# Designing a minibinder against a MaoC family dehydratase

The target is a MaoC family dehydratase from an unclassified Sphingobium, and the sequence shown may be one domain of the protein. Its binding site combines a largely hydrophobic helical surface with neighboring strands and loops.

Target sequence: MAGNDIVYFEDIAIGDRFDFGPLTLSREESIAFAAEFDPQPFHLTDEAAAQTHFGAIAASGWHTTALFMKMFVAAMQKEPGRQAASLGAIGVDELRWLRPVRPGDTLRGTNEVIEKTASKTRPEMGIVRNKVTIYNQDHKPVLTMIPIAMWRTRPV

The starting design is a helical minibinder of 77 residues: GLVTLEDMRRYRDRLLDFAEKSGSPELALGAFFFFFYLYYQAKENNMTREEGEKAFEEYLELMKAYVEEEEAEEEDS

The predicted pose of the binder on its target:
């Protein structure tokens, strides 16, 4: 790999995949996040949730989305060559919350490169679209999305 | 001082405003991604307001680069 260990935009291939997680969501964390950022009653108490189609307390979908970033960063720390050239995700396409996430669930997932586009206007970077799927402990998908990531190109 | 939740919300709102004016709805979710990234980083790393502002400016520049590329693609197609 050129630059010894750094994975630049040019080194990324369609179909490249890595796994992230696990992360277990505590009840305390789930309620605290929802209280601050998404205070729907069905995210906060068992009684309120029982009155809804959720049937039991559920985590905010926004919390699940934010936890992706926490898991992704942890995974990238184990891959310093990729971490060095990643500039982060600037947007997301096709976010879907497929199943409720419950306090106590253990989340894990996959990230797969599905598209890469060299920038015509900024040759120092390229755009990579990734398909992310998050699963619960029963291997059921709970979230899909397509983060749009920026990656550094190889220096000349 | 340390970056505050109010600072993070202000950064998010500025990114959301940029996303809306850019006509690129996918960037609106990017503003929330940046917000939660900063939320977790500040919580774990005692991030200063100066560090938060720098991270915000860098992220906004990436969004601008994305929009420039999208606009160039539209003109070429």
């Amino acid at each position: 790999m050129a630059g010894n260990d750094i994975v630049y935009f040019e080194d990324i291939a369609i179909g490249d995949r890595f796994d992230f997680g696990p992360l277990t969501l505590s009840r305390e964390e789930s309620i605290a996040f929802a209280a601050e950022f998404d205070p729907q009653p069905f995210h906060l108490t068992d009684e309120a949730a029982a009155q809804t189609h959720f049937g039991a307390i559920a985590a905010s979908g926004w919390h699940t989305t934010a936890l992706f970033m926490k898991m992704f960063v942890a995974a990238m720390q184990k891959e310093p060559g990729r971490q060095a050239a990643s500039l982060g995700a600037i947007g997301v396409d096709e976010l879907r919350w497929l199943r409720p996430v419950r306090p106590g669930d253990t989340l894990r997932g996959t990230n797969e490169v599905i598209e890469k586009t060299a920038s015509k206007t900024r040759p120092e970077m390229g755009i990579v679209r990734n398909k992310v799927t998050i699963y619960n402990q029963d291997h059921k998908p709970v979230l899909t999305m397509i983060p749009i990531a920026m990656w550094r190109t190889r220096p000349v | 001082g340390l970056v505050t939740l109010e600072d993070m919300r202000r950064y998010r709102d500025r990114l959301l405003d940029f996303a809306e004016k850019s006509g690129s709805p996918e960037l609106a979710l990017g503003a929330f991604f940046f917000f939660f990234y900063l939320y977790y980083q500040a919580k774990e790393n005692n991030m200063t307001r100066e560090e938060g502002e720098k991270a915000f400016e860098e992220y906004l520049e990436l969004m601008k680069a994305y929009v420039e590329e999208e606009e160039a693609e539209e003109e070429d197609s």

The binder's second helix lies against target helices bearing Phe33, Phe37, Trp62 and Met69, and begins beside the target strand running from Ile90 to Asp93. Its third helix passes over target Ile90 toward the loop from Ser119 to Arg122, while its first helix reaches target Glu36 and Phe37.

Every verdict on binding comes from a predicted interface, so structures and outcomes alike are computed, not measured. Each round alters the incumbent, meaning the best design so far, and is compared with it.

## Round 1: F36V

With F36V, in the second helix, computed binding goes down. Binder Phe36 rests against target Phe33, Phe37 and Ala66, whereas valine no longer reaches Phe37. Binder Leu5 also loses its contacts with target Glu36 and Phe37. A short, branched side chain probably underfills this aromatic patch. The starting design remains the incumbent.

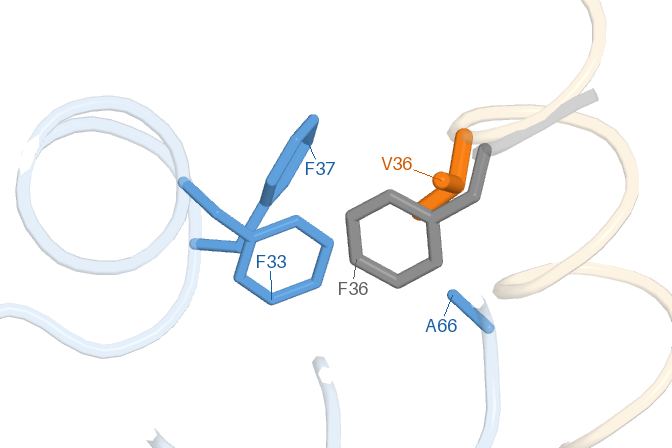
F36V, with the old side chain in gray, the new one in orange, and target Phe33, Phe37 and Ala66 in blue. Only one of the repeated predictions is pictured each time, with dashes for its possible hydrogen bonds; the description keeps to bonds found in a majority of the models.

## Round 2: L29W

L29W, earlier in the same helix, scores below the incumbent and is dropped. Tryptophan keeps leucine's contacts with target Trp62, Val92 and Leu95 and adds Gly91. Elsewhere, however, binder Phe33 loses target Thr65 and binder Met63 loses target Ile90, so the larger ring may disturb the surrounding fit.

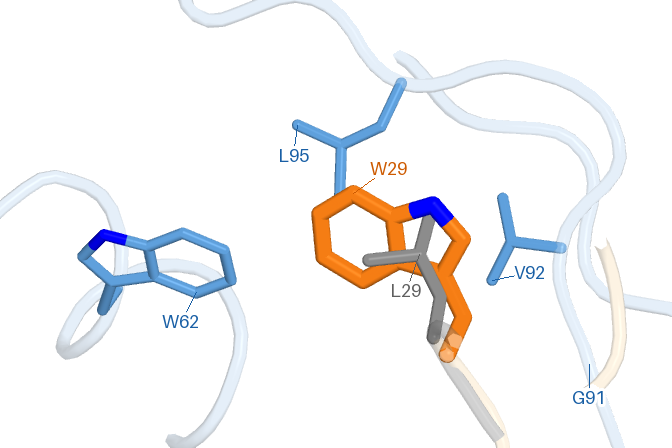
L29W beside target Trp62, Gly91, Val92 and Leu95.

## Round 3: E26S

E26S, near the start of the second helix, is computed to be favorable. Binder Glu26 holds a negative charge close to target Asp93. Serine replaces that likely repulsion with a hydrogen bond and preserves the backbone hydrogen bond to target Val92, although contact with Ile148 is lost. Binder Phe32 and Phe33 also gain contacts with target Trp62 and Pro147, respectively. E26S is carried forward.

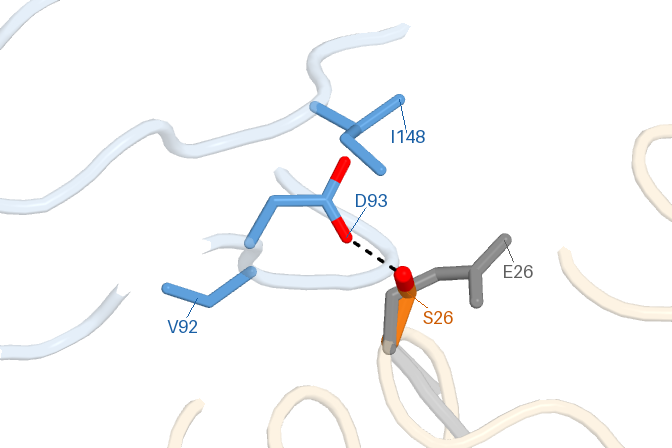
E26S with target Val92, Asp93 and Ile148.

## Round 4: D76E

D76E, at the end of the third helix, leaves computed binding about the same. Either acid forms a salt bridge with target Lys120, and the extra packing of the longer glutamate brings no evident benefit. The incumbent keeps Asp76.

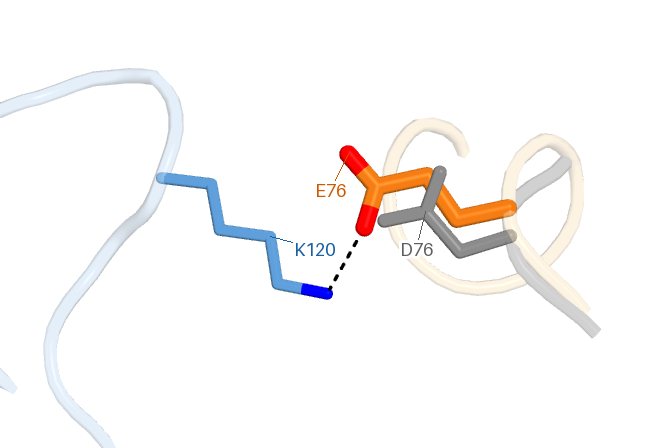
D76E next to target Lys120.

## Round 5: G30Y/Y37T/L62F

Computed binding goes down sharply with G30Y/Y37T/L62F. In the incumbent, Gly30 only grazes target Ile90, Gly91 and Val92, Tyr37 lies against target Met69 and Val73, and Leu62 meets target Leu87, Ile90 and Met125. The variant cannot be placed reliably on the target, so its contacts are unknown. Crowding by either new ring, or lost packing at position 37, could be responsible. None of the changes is kept.

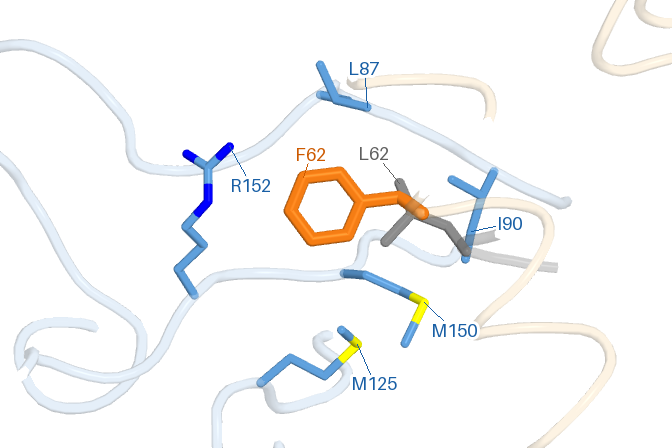
L62F among target Leu87, Ile90, Met125, Met150 and Arg152.

## Round 6: G30W

G30W alone scores far below the incumbent, again without a dependable model of the complex. Having no side chain, binder Gly30 probably lets the helix approach the target strand around Gly91, leaving no room for a ring. Tyrosine at this position could likewise account for round 5, though that does not clear its companion changes. Gly30 stays.

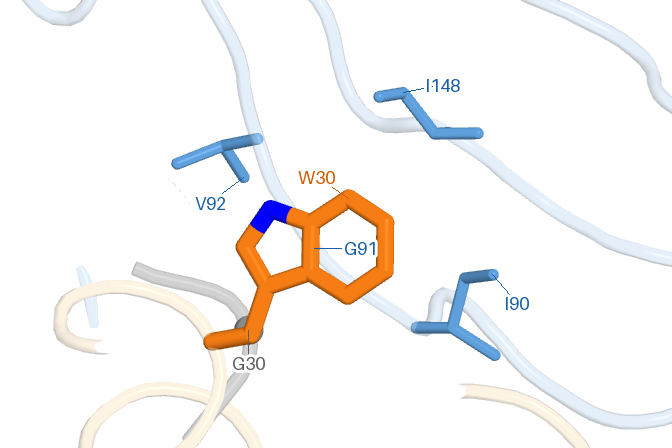
G30W with target Ile90, Gly91, Val92 and Ile148.

## Round 7: F36M/Y39R/M63Q

The combination F36M/Y39R/M63Q is computed to be unfavorable. Binder Arg39 gains a salt bridge to target Glu36, and binder Gln63 a hydrogen bond to the backbone of target Ile90. Meanwhile target Phe37 loses contact with binder positions 5 and 36, and target Trp62 and Phe68 each lose an aromatic partner. The polar gains may not repay the lost packing, but this round isolates no single cause. The set is discarded.

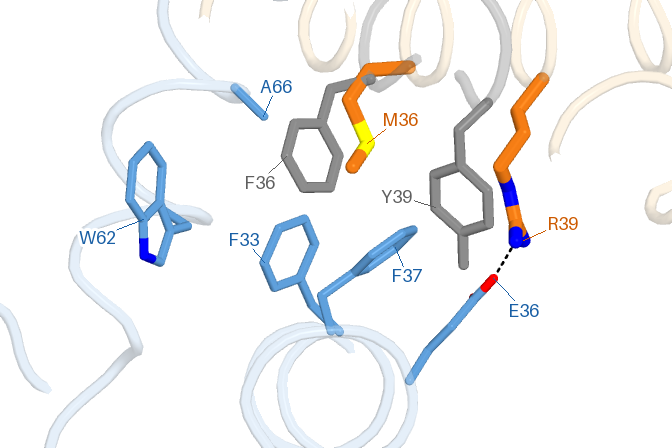
F36M and Y39R with target Phe33, Glu36, Phe37, Trp62 and Ala66.

## Round 8: E73Y

E73Y, late in the third helix, scores about level with the incumbent. Glutamate only brushes target Thr117 and Lys120, while tyrosine settles against both and hydrogen bonds to the backbone of Ala118. These added contacts yield no computed advantage, and the binder retains Glu73.

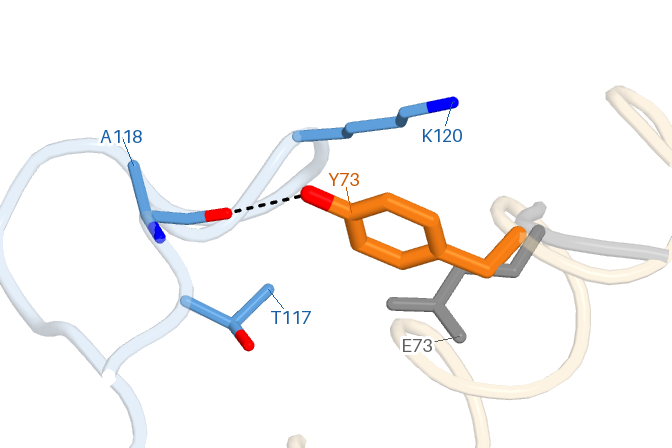
E73Y beside target Thr117, Ala118 and Lys120.

## Round 9: L62I

After L62I, in the third helix, computed binding goes down. Isoleucine still touches target Leu87 and Ile90 but trades Met125 for Met150. The contacts that binder Phe32 and Phe33 gained in round 3 also disappear. Since the two side chains are the same size, the position of the branch probably matters. Leu62 stays.

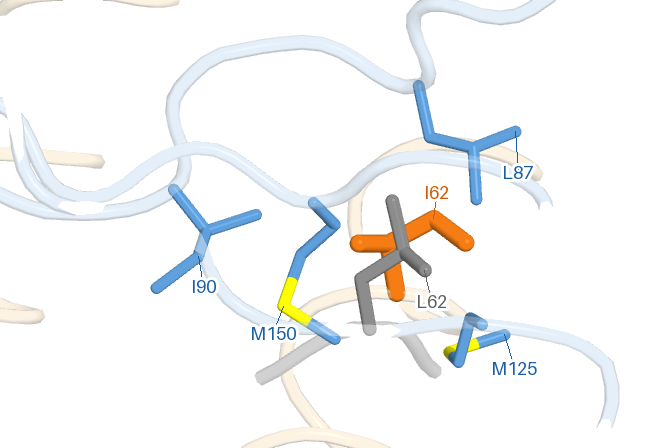
L62I among target Leu87, Ile90, Met125 and Met150.

## Round 10: L5E/Y59W/E68D

L5E/Y59W/E68D scores below the incumbent and is set aside. At binder position 5, packing against target Glu36 and Phe37 gives way to a like charge near Glu36. Binder Trp59 covers target Gly88, Ala89 and Ile90 but lacks tyrosine's hydrogen bonds to their backbone at Ala89 and Ile90. Binder Asp68 preserves the salt bridge to target Arg122. The first two changes look the likelier causes, though neither is isolated.

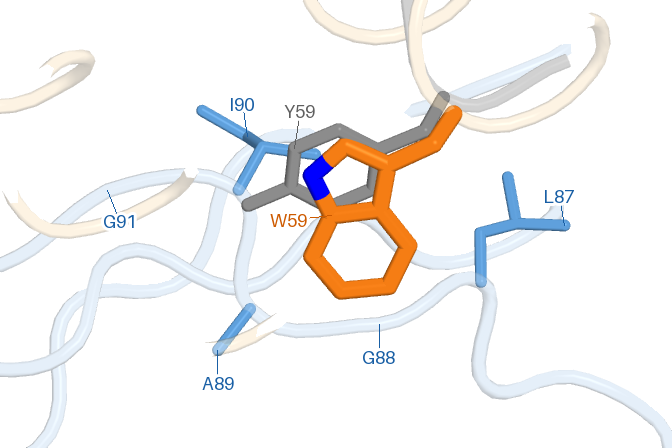
Y59W along target Leu87, Gly88, Ala89, Ile90 and Gly91.

## Round 11: Y59Q

With Y59Q, in the third helix, computed binding goes up. Glutamine keeps the hydrogen bond to the backbone of target Ala89, but gives up the one to Ile90 along with the ring's packing against both residues. The contacts do not explain the gain, although a slimmer polar side chain may fit more easily here. Y59Q joins E26S in the incumbent.

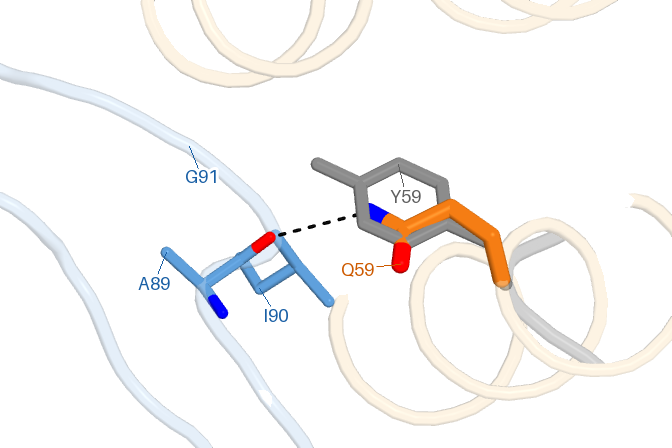
Y59Q with target Ala89, Ile90 and Gly91.

## Round 12: F36M

On its own, F36M is computed to be unfavorable. Like valine in round 1, methionine reaches target Phe33 and Ala66 but misses Phe37. Binder Phe33 also loses target Pro147. Two hydrophobic replacements now share the same deficit, suggesting that the broad aromatic ring is what spans this patch. Phe36 is retained.

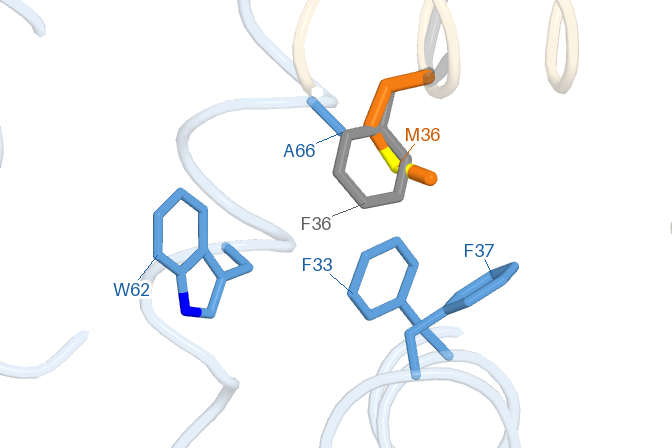
F36M with target Phe33, Phe37, Trp62 and Ala66.

## Round 13: E69D

Computed binding holds steady with E69D, in the third helix. Aspartate keeps the hydrogen bonds to target Ser119 and Thr121 and to the backbone of Lys120 and Thr121, while losing packing against Lys120 and Ile127. The carboxylate's hold on the loop seems to matter more than side-chain length. The incumbent is unchanged.

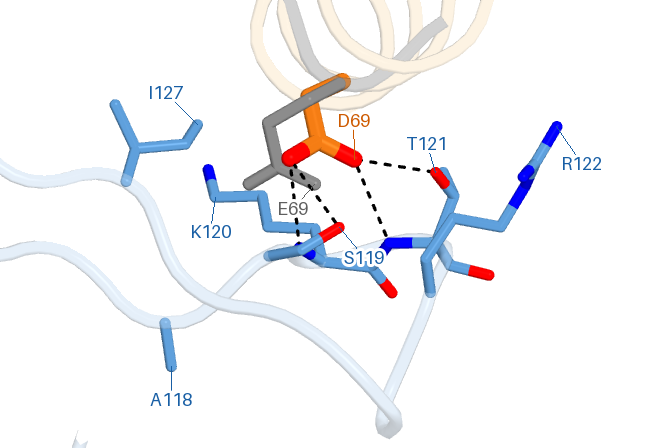
E69D beside target Ala118 through Arg122 and Ile127.

## Round 14: S26V

S26V is computed to be roughly neutral. Valine keeps the backbone hydrogen bond to target Val92 and touches Gly91 and Asp93, but cannot make serine's hydrogen bond to Asp93. This suggests that round 3 owed more to removing glutamate than to adding that bond. Ser26 stays.

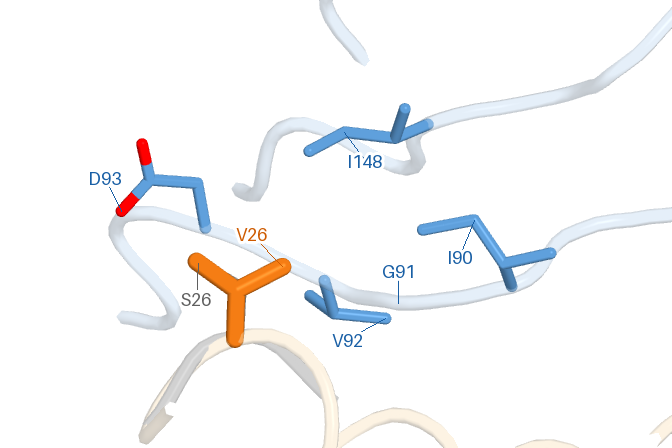
S26V with target Ile90 through Asp93 and Ile148.

## Round 15: L29I/A65P/E69D

L29I/A65P/E69D scores about even with the incumbent and is not adopted. Binder Ile29 keeps target Val92 but loses Trp62. Binder Pro65 retains target Arg122 and picks up Met125 as binder Leu62 loses it, and Asp69 again preserves the hydrogen bonds to the target loop. Proline usually strains a helix, so small gains and losses may be cancelling.

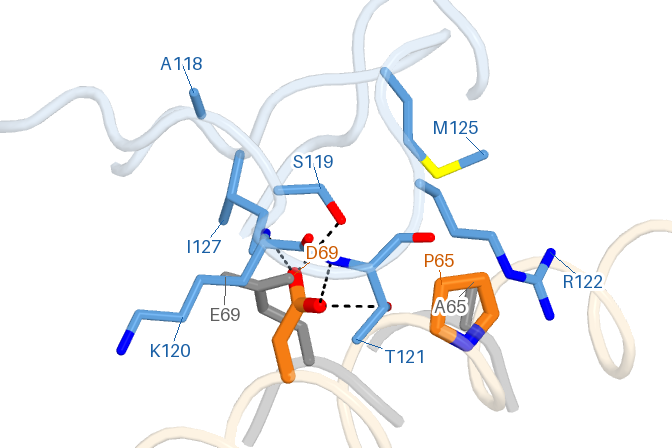
E69D and A65P with target Ala118 through Arg122, Met125 and Ile127.

## Round 16: E44D/N45Y/E69D

E44D/N45Y/E69D scores above the incumbent. In the second helix, Glu44 hardly reaches target Lys70, whereas Asp44 forms a salt bridge with it. Binder Asn45 has no steady partner, while Tyr45 rests on target Val73. Binder Tyr40 and Ala72 also gain target Leu67 and Lys120, respectively. Because E69D alone was neutral, the gain probably arises at position 44, 45 or both. All three changes are carried forward.

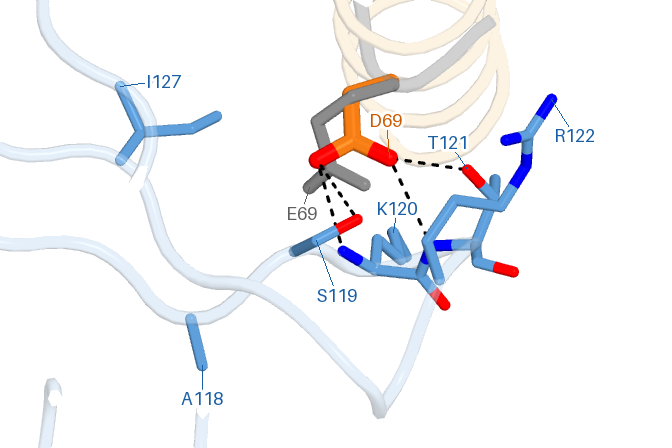
E69D with target Ser119, Lys120, Thr121 and nearby residues.

## Round 17: E53K

E53K, a charge reversal in the third helix, makes little difference to computed binding. Neither side chain has a lasting contact with the target, which probably explains the indifference. Binder Leu29 regains target Leu95 without evident benefit, and Glu53 stays.

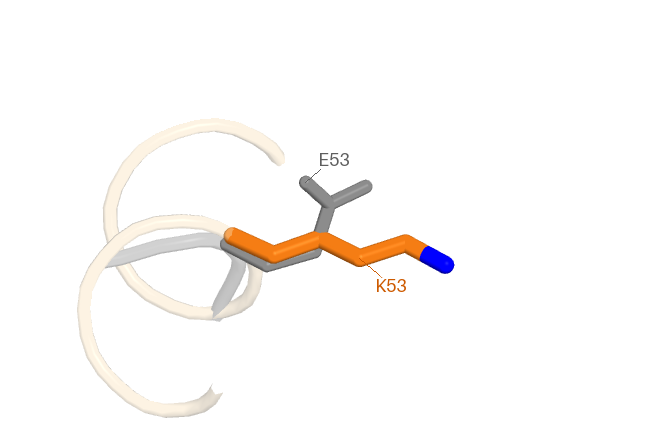
E53K, with no target residue near enough to be drawn.

## Round 18: Y39L

Y39L, in the second helix, sends computed binding down. Leucine still touches target Phe37, as tyrosine does, but binder Phe36 loses that residue. Binder Tyr40 also loses its hydrogen bond to target His63 and its packing against Leu67. Tyr39 may therefore help position its aromatic neighbors, and it is kept.

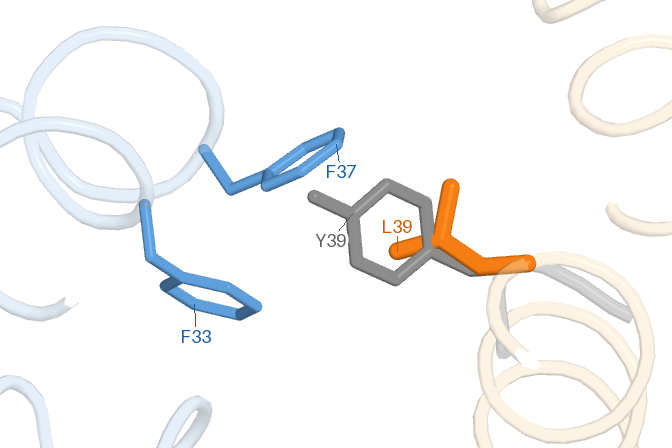
Y39L beside target Phe33 and Phe37.

## The final design and what the target wants

The best design comes from round 16. It carries E26S/E44D/N45Y/Y59Q/E69D and scores far above the starting design, with a confidently predicted interface.

Final sequence: GLVTLEDMRRYRDRLLDFAEKSGSPSLALGAFFFFFYLYYQAKDYNMTREEGEKAFEEQLELMKAYVEDEEAEEEDS

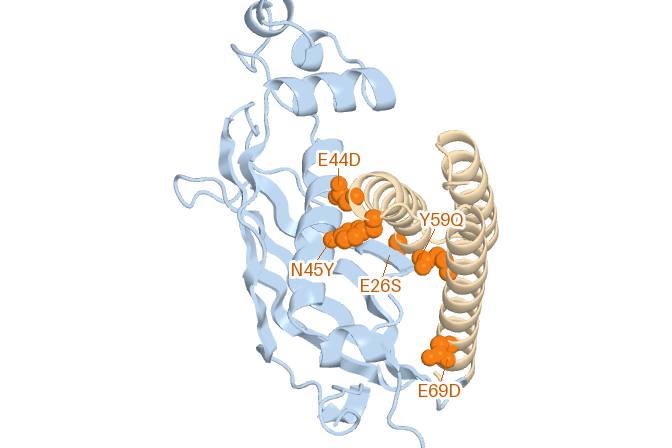
The whole final complex, with the target in pale blue, the binder in pale orange and side chains that differ from the start as orange spheres.

The predictions favor an aromatic face on the binder's second helix. Phe36 and Tyr39 meet target Phe37, and the aliphatic replacements tried for them lower computed binding. Binder Phe33, Tyr37 and Tyr40 extend this face, though none was changed alone. Beside the target strand, the models favor glycine at binder position 30, leucine over tryptophan at 29, and a small, uncharged residue at 26.

On the third helix, they favor glutamine over tyrosine at 59 and leucine over isoleucine at 62, and accept either acid at 69 for hydrogen bonding to the target loop. Binder Asp44 and Tyr45, introduced together with Asp69, appear useful for reaching target Lys70 and Val73. The changes tried at binder positions 53, 73 and 76 matter little.

The predictions argue against bulky rings at position 30, negative charge beside target Asp93 and possibly Glu36, and changes that thin the packing around target Phe37, even when they add polar contacts elsewhere.